Mutating a nanobody against a gamma-butyrobetaine hydroxylase-like domain

The target is a gamma-butyrobetaine hydroxylase-like N-terminal domain-containing protein from an Acidobacteriota bacterium.

Target sequence: MPRPTGGQGTTPTKIKKISPGELMILWADGHETHHLAPVLRGMCPCASCKDEMTGMRMILPIHIPDNLEFRKIEIVGQYALQFEWSDGHRTGIYSFEYLRELCACRECKHQD

Starting nanobody binder, numbered sequentially along the chain: EVQLVESGGGLVQAGGSLRLSCVASGITDSMLYMAWYRQPPGNERDWVATIFRKHKKYADSVKGRFTVSRDNAKNTLYLQMNSLEPEDTATYYCWDFFERIWGQGTLVTVSS

Structure prediction before any mutation:
Amino acid sequence: MPRPTGGQGTTPTKIKKISPGELMILWADGHETHHLAPVLRGMCPCASCKDEMTGMRMILPIHIPDNLEFRKIEIVGQYALQFEWSDGHRTGIYSFEYLRELCACRECKHQD
Amino acid sequence: EVQLVESGGGLVQAGGSLRLSCVASGITDSMLYMAWYRQPPGNERDWVATIFRKHKKYADSVKGRFTVSRDNAKNTLYLQMNSLEPEDTATYYCWDFFERIWGQGTLVTVSS
Repeated sequence: MPRPTGGQGTTPTKIKKISPGELMILWADGHETHHLAPVLRGMCPCASCKDEMTGMRMILPIHIPDNLEFRKIEIVGQYALQFEWSDGHRTGIYSFEYLRELCACRECKHQD
Repeated sequence: EVQLVESGGGLVQAGGSLRLSCVASGITDSMLYMAWYRQPPGNERDWVATIFRKHKKYADSVKGRFTVSRDNAKNTLYLQMNSLEPEDTATYYCWDFFERIWGQGTLVTVSS
């Protein structure tokens, strides 16, 4: 399902690793999102995380440890982040639009 | 304590439809990150679908036929199953990522 892009709600103004397993993003519309590494890892958009038939592991939420950590965080092309996780996986590209949609706060949950 | 209770299972002919429900008992607003699994008779538990916020993922075997959704006001997770096939016969379980708990399951039998 395509989602609208753009605007202040998908433009980050600050990106901060608060702890080894938690990332905070402040957006231009003033909203602040908090992302837990296990949650982001389970929502990895790369093809290999979805395709068990290629011989690569499909990531299932039950298999993700609670203590997963961000090992490395890189900005890609000014439109996305790429993570290296403490389990060694690193192929996912998370657009800022996607990251905004992954907000776990009660306000965003209720808007669904 | 929080418990998950599935319902809506039953006997249905191939080509038919069923809607499964998963309701959290107890005080929780954590049904944010949920999954459906199924266990065919004599087999291991297989992943069916995952939902986080509005984002949904499906196993290839059910994509296009099954839809996962959540009603936040009712604290209820749904699995709409269309175009059912005999190989969909299984006990269906819901799973809560944050609570790390399973429901007791609801049996779906699809006759040819």

Every structure and every effect on binding described here comes from computation, not from experiment.

The first round changes the binder's Ser30 to Arg in CDR1 and Phe52 to Gln in CDR2. Ser30 only grazes target Lys109, whereas Phe52 rests against target Val39, Met43, Leu102 and Ala104. The result is a predicted loss against the starting design, which remains the reference. The variant cannot be placed reliably on the target. A polar amide probably suits this hydrophobic patch poorly, though Arg30 may share the blame.

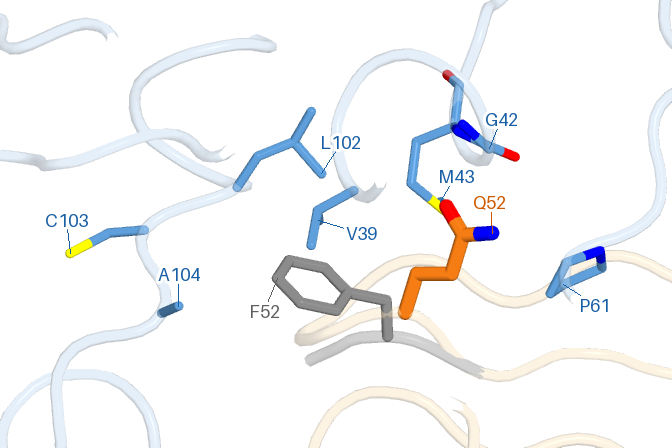
Phe52 to Gln, overlaid on the reference pose near target Val39, Met43 and Leu102, with the old side chain gray, the new one orange and the target blue. The close-ups each come from a single predicted structure, whose polar contacts are dashed; only those that persist from model to model count as bonds in the text.

Round two mutates Asp29 to Tyr and Leu32 to Phe, both in CDR1. Asp29 forms a salt bridge with target Arg106 and a backbone hydrogen bond to target Lys109, while Leu32 touches target Ala104 and Lys109. The pair is inferior by the score. Its binding mode is uncertain, and either the lost charge or the added bulk could be responsible.

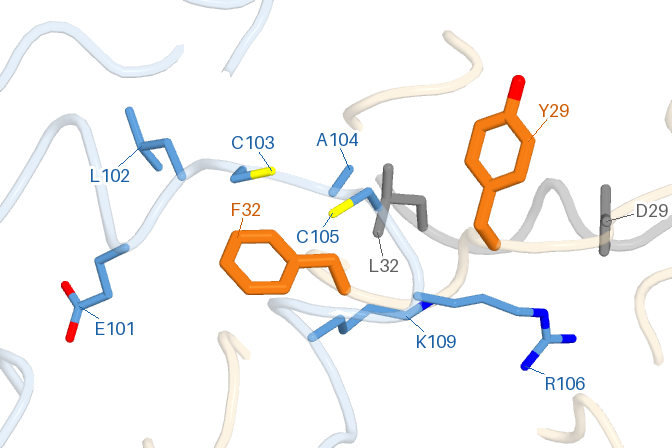
Asp29 to Tyr and Leu32 to Phe, beside target Ala104, Arg106 and Lys109.

Next comes Tyr33 to Gln, replacing a CDR1 ring that lies against target Val39, Met43 and Pro61. A predicted loss follows. No dependable pose emerges, but flexible, polar glutamine presumably cannot cover these nonpolar side chains as a ring does.

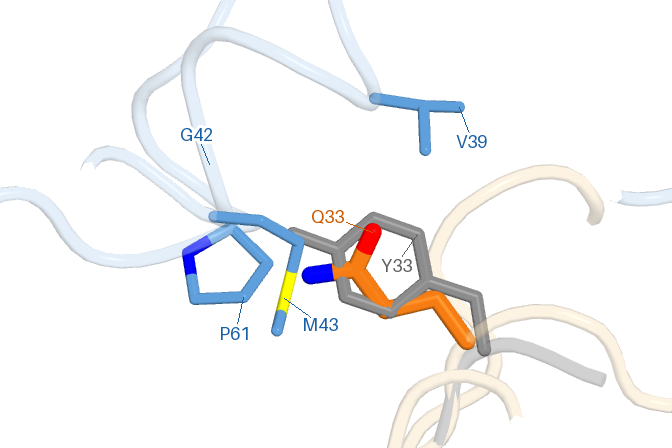
Tyr33 to Gln, overlaid on the reference pose near target Val39, Met43 and Pro61.

Round four changes Phe98 to Leu in CDR3, where the ring contacts target Val39. This brings a predicted gain, and the variant becomes the reference. Leu98 only brushes that valine, so the contacts do not explain the improvement. Perhaps a smaller side chain lets the loop settle more easily.

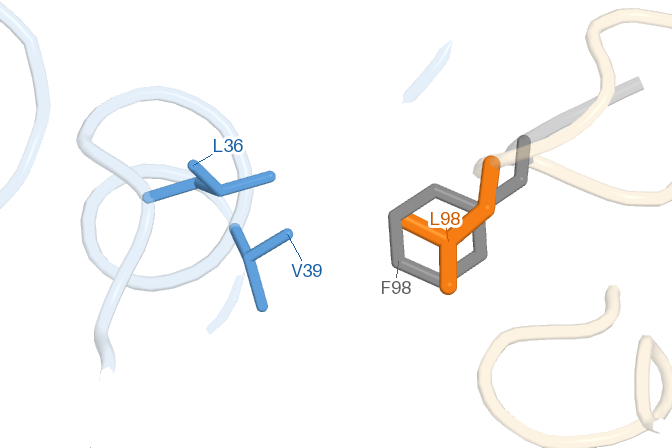
Phe98 to Leu, with target Leu36 and Val39.

In round five the mutation is Lys57 to Phe, at a CDR2 residue that donates a hydrogen bond to the backbone of target Gly42. The variant is far inferior by the score. Its placement is unreliable, but phenylalanine has no side-chain donor for that bond, and its rigid ring may be hard to accommodate.

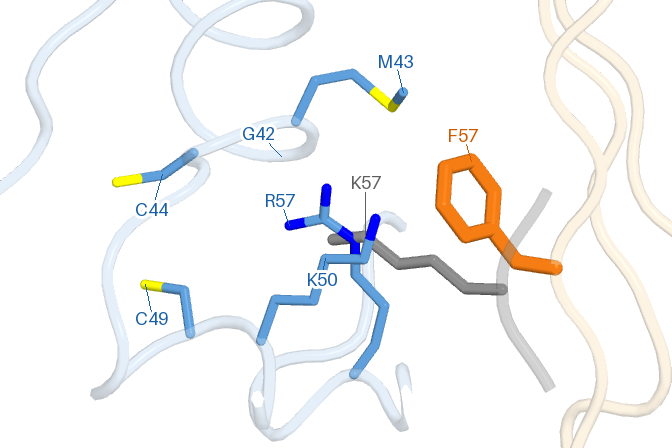
Lys57 to Phe, near target Gly42, Met43 and Cys49.

Round six mutates Phe52 to Arg. In the reference, this ring sits against target Val39, Met43 and Leu102. The predicted loss is large, and the new contacts cannot be established. Burying a charge among these hydrophobic residues is probably costly, in keeping with the earlier variant carrying glutamine here.

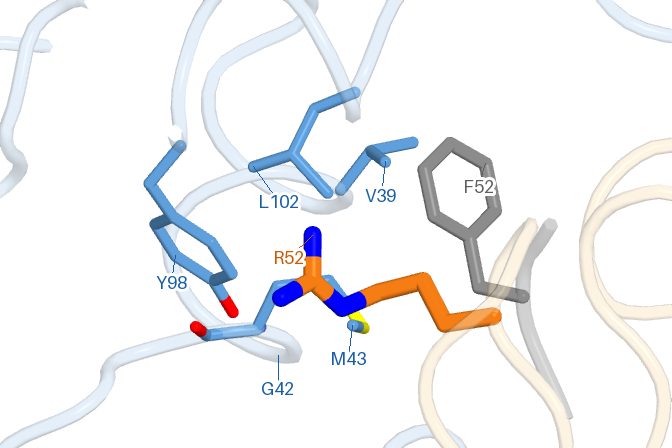
Phe52 to Arg, overlaid on the reference pose near target Val39, Met43 and Leu102.

Round seven combines Phe52 to Tyr with His55 to Phe in CDR2. Phe52 covers the patch just described, while His55 touches target Met43, Tyr98 and Glu101 and hydrogen bonds to the glutamate. A large predicted gain carries both mutations into the reference. Tyr52 keeps the packing and adds a hydrogen bond to the backbone of target Leu102. Phe55 gives up histidine's hydrogen bond but reaches that same leucine. Elsewhere, binder Tyr33 now lies against target Gly42, and binder Lys54 forms a salt bridge with target Glu101. Fuller coverage of the hydrophobic patch is a plausible cause, though this round cannot divide the credit.

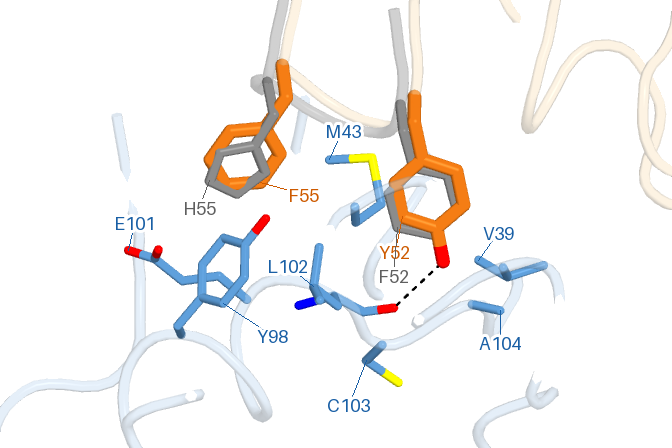
Phe52 to Tyr and His55 to Phe, with target Val39, Met43, Tyr98, Glu101 and Leu102.

Back in CDR1, round eight changes Asp29 to Phe and Tyr33 to Phe. Asp29 now only skims target Arg106 and Lys109. Tyr33 contacts target Val39, Gly42, Met43 and Pro61, with a hydrogen bond to the glycine backbone. By the score, the result is far inferior. Phe29 finds no stable partner, and Phe33 loses both the hydrogen bond and the proline contact. The missing hydroxyl may matter, although an exposed ring at position 29 could also hurt.

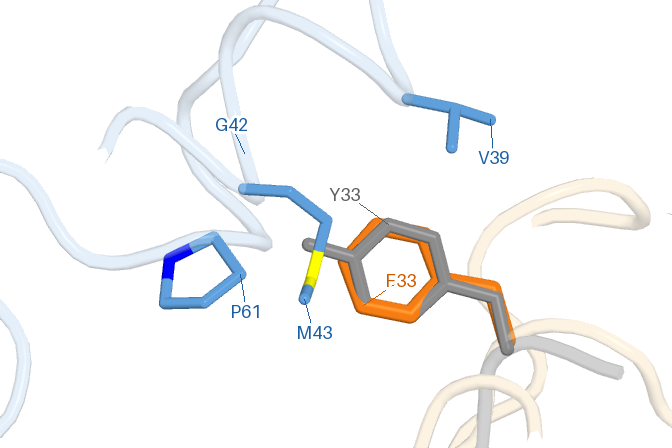
Tyr33 to Phe, with target Val39, Gly42, Met43 and Pro61.

Round nine pairs Leu32 to Gly with Arg100 to Gly. Leu32 lies against target Ala104 and Lys109, and Arg100 in CDR3 makes a salt bridge with target Asp66 and a hydrogen bond to the backbone of target Ile64. There is a large predicted loss, with no trustworthy pose. Removing both side chains probably strips support from two parts of the interface and may loosen the loops.

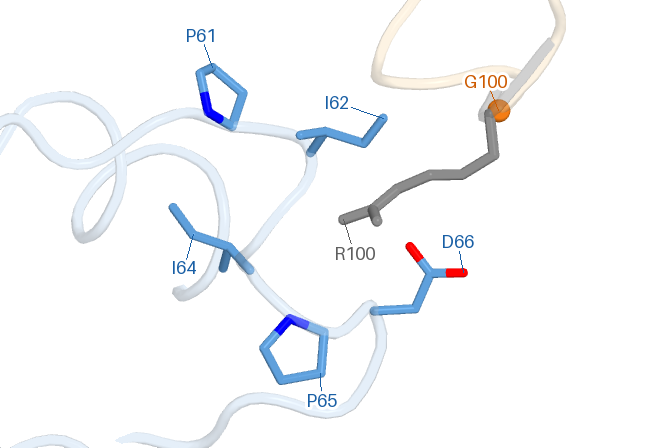
Arg100 to Gly, overlaid on the reference pose near target Ile64, Pro65 and Asp66.

Tyr52 to Trp is the mutation in round ten. The tyrosine contacts target Val39, Met43 and Leu102 and bonds to the leucine's backbone. Tryptophan proves far inferior by the score, and its position is unresolved. Since both phenylalanine and tyrosine fit here, the double ring is probably too bulky.

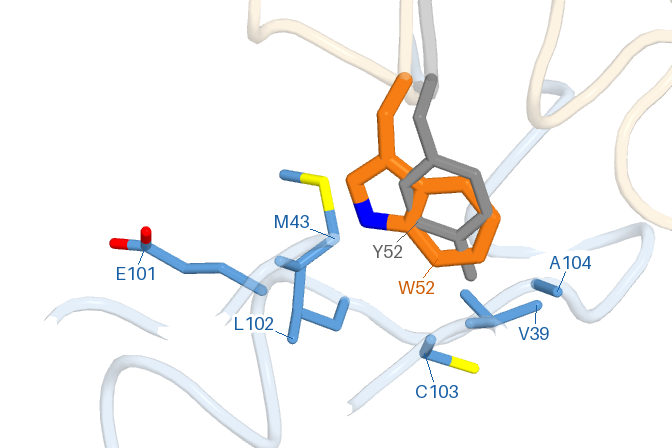
Tyr52 to Trp, among target Val39, Met43 and Leu102.

Round eleven changes Ser30 to Tyr and Lys57 to Trp. In the reference, Ser30 makes a backbone hydrogen bond to target Lys109, and Lys57 leans on target Met58. Together the mutations give a large predicted loss. The complex is too uncertain to interpret, but both variants with a ring at position 57 have fared badly, suggesting that it suits a slender, flexible side chain. Tyr30 may also contribute.

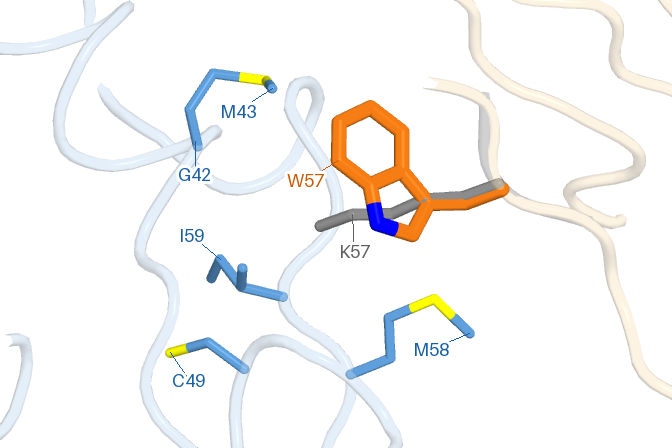
Lys57 to Trp, overlaid on the reference pose near target Gly42, Met43 and Met58.

Round twelve mutates Phe55 to Trp, where the ring meets target Met43, Tyr98, Glu101 and Leu102. The predicted loss is large. Trp55 touches the same residues, yet binder Phe97 parts from target Val39, and binder Arg100 loses its salt bridge with target Asp66. The larger ring may shift the whole nanobody, disturbing CDR3 while local contacts survive.

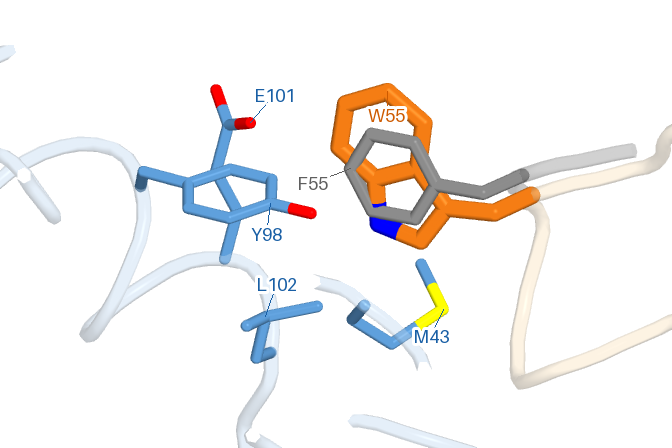
Phe55 to Trp, with target Met43, Tyr98, Glu101 and Leu102.

In round thirteen, Tyr52 to Phe accompanies Phe55 to Ile. The two old rings share target Met43 and Leu102, and Tyr52 bonds to the latter's backbone. This combination is far inferior by the score. Both positions keep their packing partners, but the hydrogen bond disappears. Binder Tyr37 gains target Leu60 and Pro61, while binder Ser30, Leu32 and Tyr33 each lose an interaction. Branched isoleucine may fill the site differently from a flat ring and tilt the binder, though its effect is not isolated.

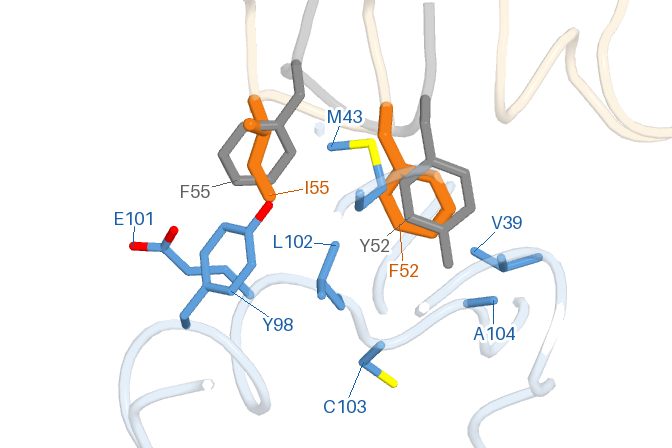
Tyr52 to Phe and Phe55 to Ile, with target Val39, Met43, Tyr98 and Leu102.

Round fourteen combines Tyr52 to Phe with Phe97 to Leu in CDR3. Tyr52 has the same partners as before, and Phe97 touches target Pro38, Val39, Pro61 and Ile64. The variant is superior by the score, and both mutations enter the reference. Phe52 keeps the packing without the hydrogen bond, and Leu97 retains all its partners except target Pro61. Binder Ala35, Trp47 and Leu98 gain target Pro61, Met56 and Leu36, respectively, although binder Arg70 loses its salt bridge with target Asp112. The smaller leucine may let neighboring surfaces draw closer, and the hydroxyl at position 52 appears dispensable in this setting.

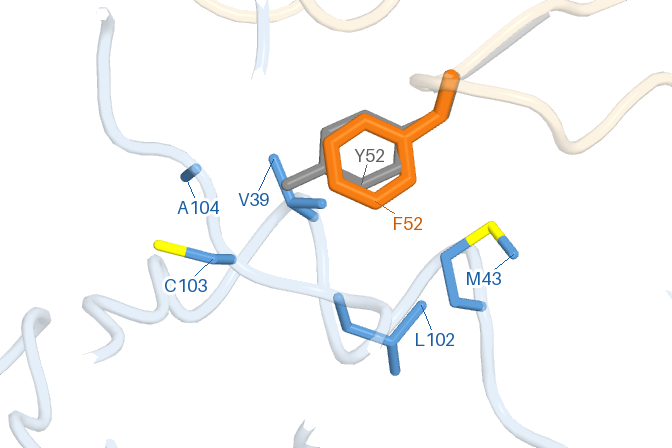
Tyr52 to Phe, with target Val39, Met43 and Leu102.

Round fifteen changes Phe55 to His and Leu97 to Met. Phe55 contacts target Met43, Tyr98, Glu101 and Leu102, and Leu97 contacts target Pro38, Val39 and Ile64. A large predicted loss results. His55 hydrogen bonds to target Glu101 but leaves target Leu102, while Met97 exchanges target Val39 for Pro61. Binder Tyr33, Ala35 and Trp47 also lose contacts, suggesting a looser fit overall.

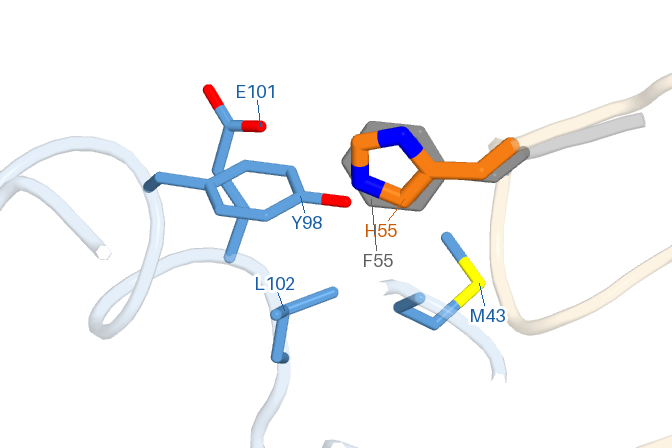
Phe55 to His, with target Met43, Tyr98, Glu101 and Leu102.

Round sixteen makes Phe55 to His alone, starting from the same contacts. The outcome is a predicted loss. Histidine again trades target Leu102 for a hydrogen bond to target Glu101. Binder Trp47 and Lys57 separate from target Met56 and Met58, and binder Arg100 loses its salt bridge. Nonpolar coverage at position 55 thus seems worth more than the hydrogen bond, and the larger loss in the previous round suggests that Met97 adds a cost.

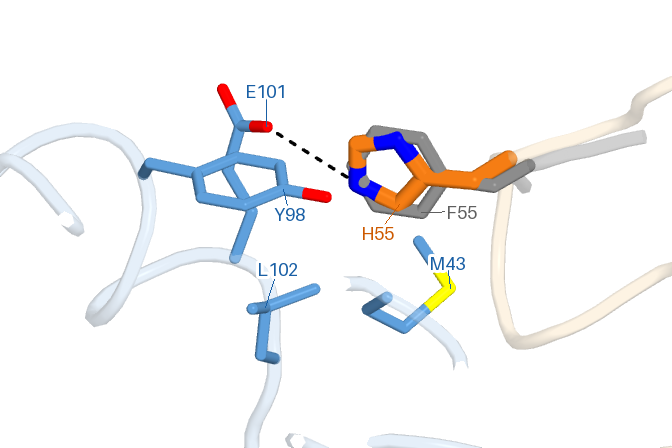
Phe55 to His as a single mutation, near target Met43, Tyr98, Glu101 and Leu102.

Round seventeen mutates Phe55 to Tyr and Leu97 to Gly, replacing the ring beside target Tyr98 and Leu102 and the side chain against target Pro38, Val39 and Ile64. The variant is far inferior by the score and has no reliable pose. Glycine probably leaves a gap, and the added hydroxyl may crowd position 55, but the two effects cannot be separated.

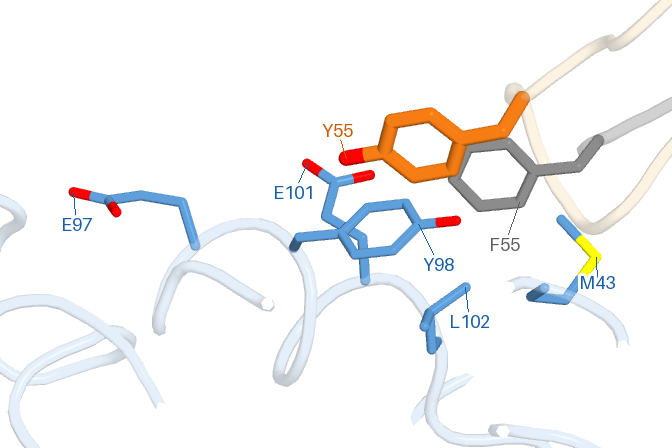
Phe55 to Tyr, near target Met43, Glu97, Tyr98, Glu101 and Leu102.

The best design is therefore the reference from round fourteen. It carries His55 to Phe, Phe97 to Leu and Phe98 to Leu, with position 52 back at its original phenylalanine. Its interface is modelled with confidence, and its predicted gain over the start is large.

Final sequence: EVQLVESGGGLVQAGGSLRLSCVASGITDSMLYMAWYRQPPGNERDWVATIFRKFKKYADSVKGRFTVSRDNAKNTLYLQMNSLEPEDTATYYCWDLLERIWGQGTLVTVSS

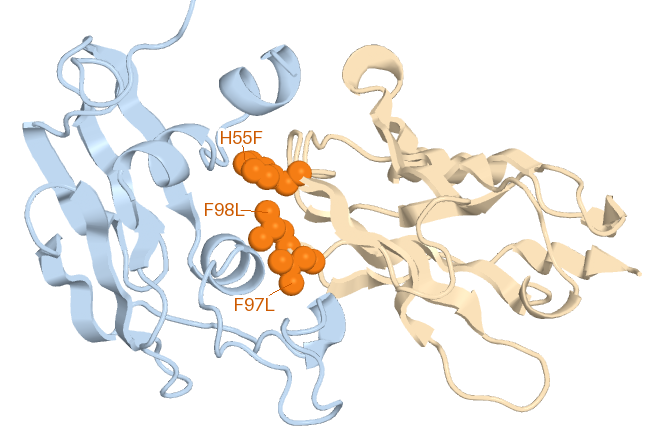
The final complex, with the target pale blue, the binder pale orange and the side chains that differ from the start as orange spheres.

Against this target, the predictions favor single aromatic rings over the hydrophobic surface around target Val39, Met43, Tyr98 and Leu102. In the binder, that means phenylalanine at 55, phenylalanine or tyrosine at 52, and tyrosine at 33, whose hydroxyl can reach the backbone of target Gly42. Leucines suit binder positions 97 and 98, while the framework residues Tyr37, Trp47, Trp95 and Trp102 cover nonpolar target residues from Met56 to Ile62. Around this core, the favored design keeps salt bridges from binder Arg53, Lys54 and Arg100 to target Asp112, Glu101 and Asp66, respectively, though none is tested alone.

The predictions disfavor tryptophan at binder position 52 or 55, arginine at 52, histidine at 55, glutamine at 33 and a ring in place of Lys57. On the weaker evidence of paired mutations, they also discourage new bulk at 29, 30 and 32, and glycine in place of side chains that touch the target.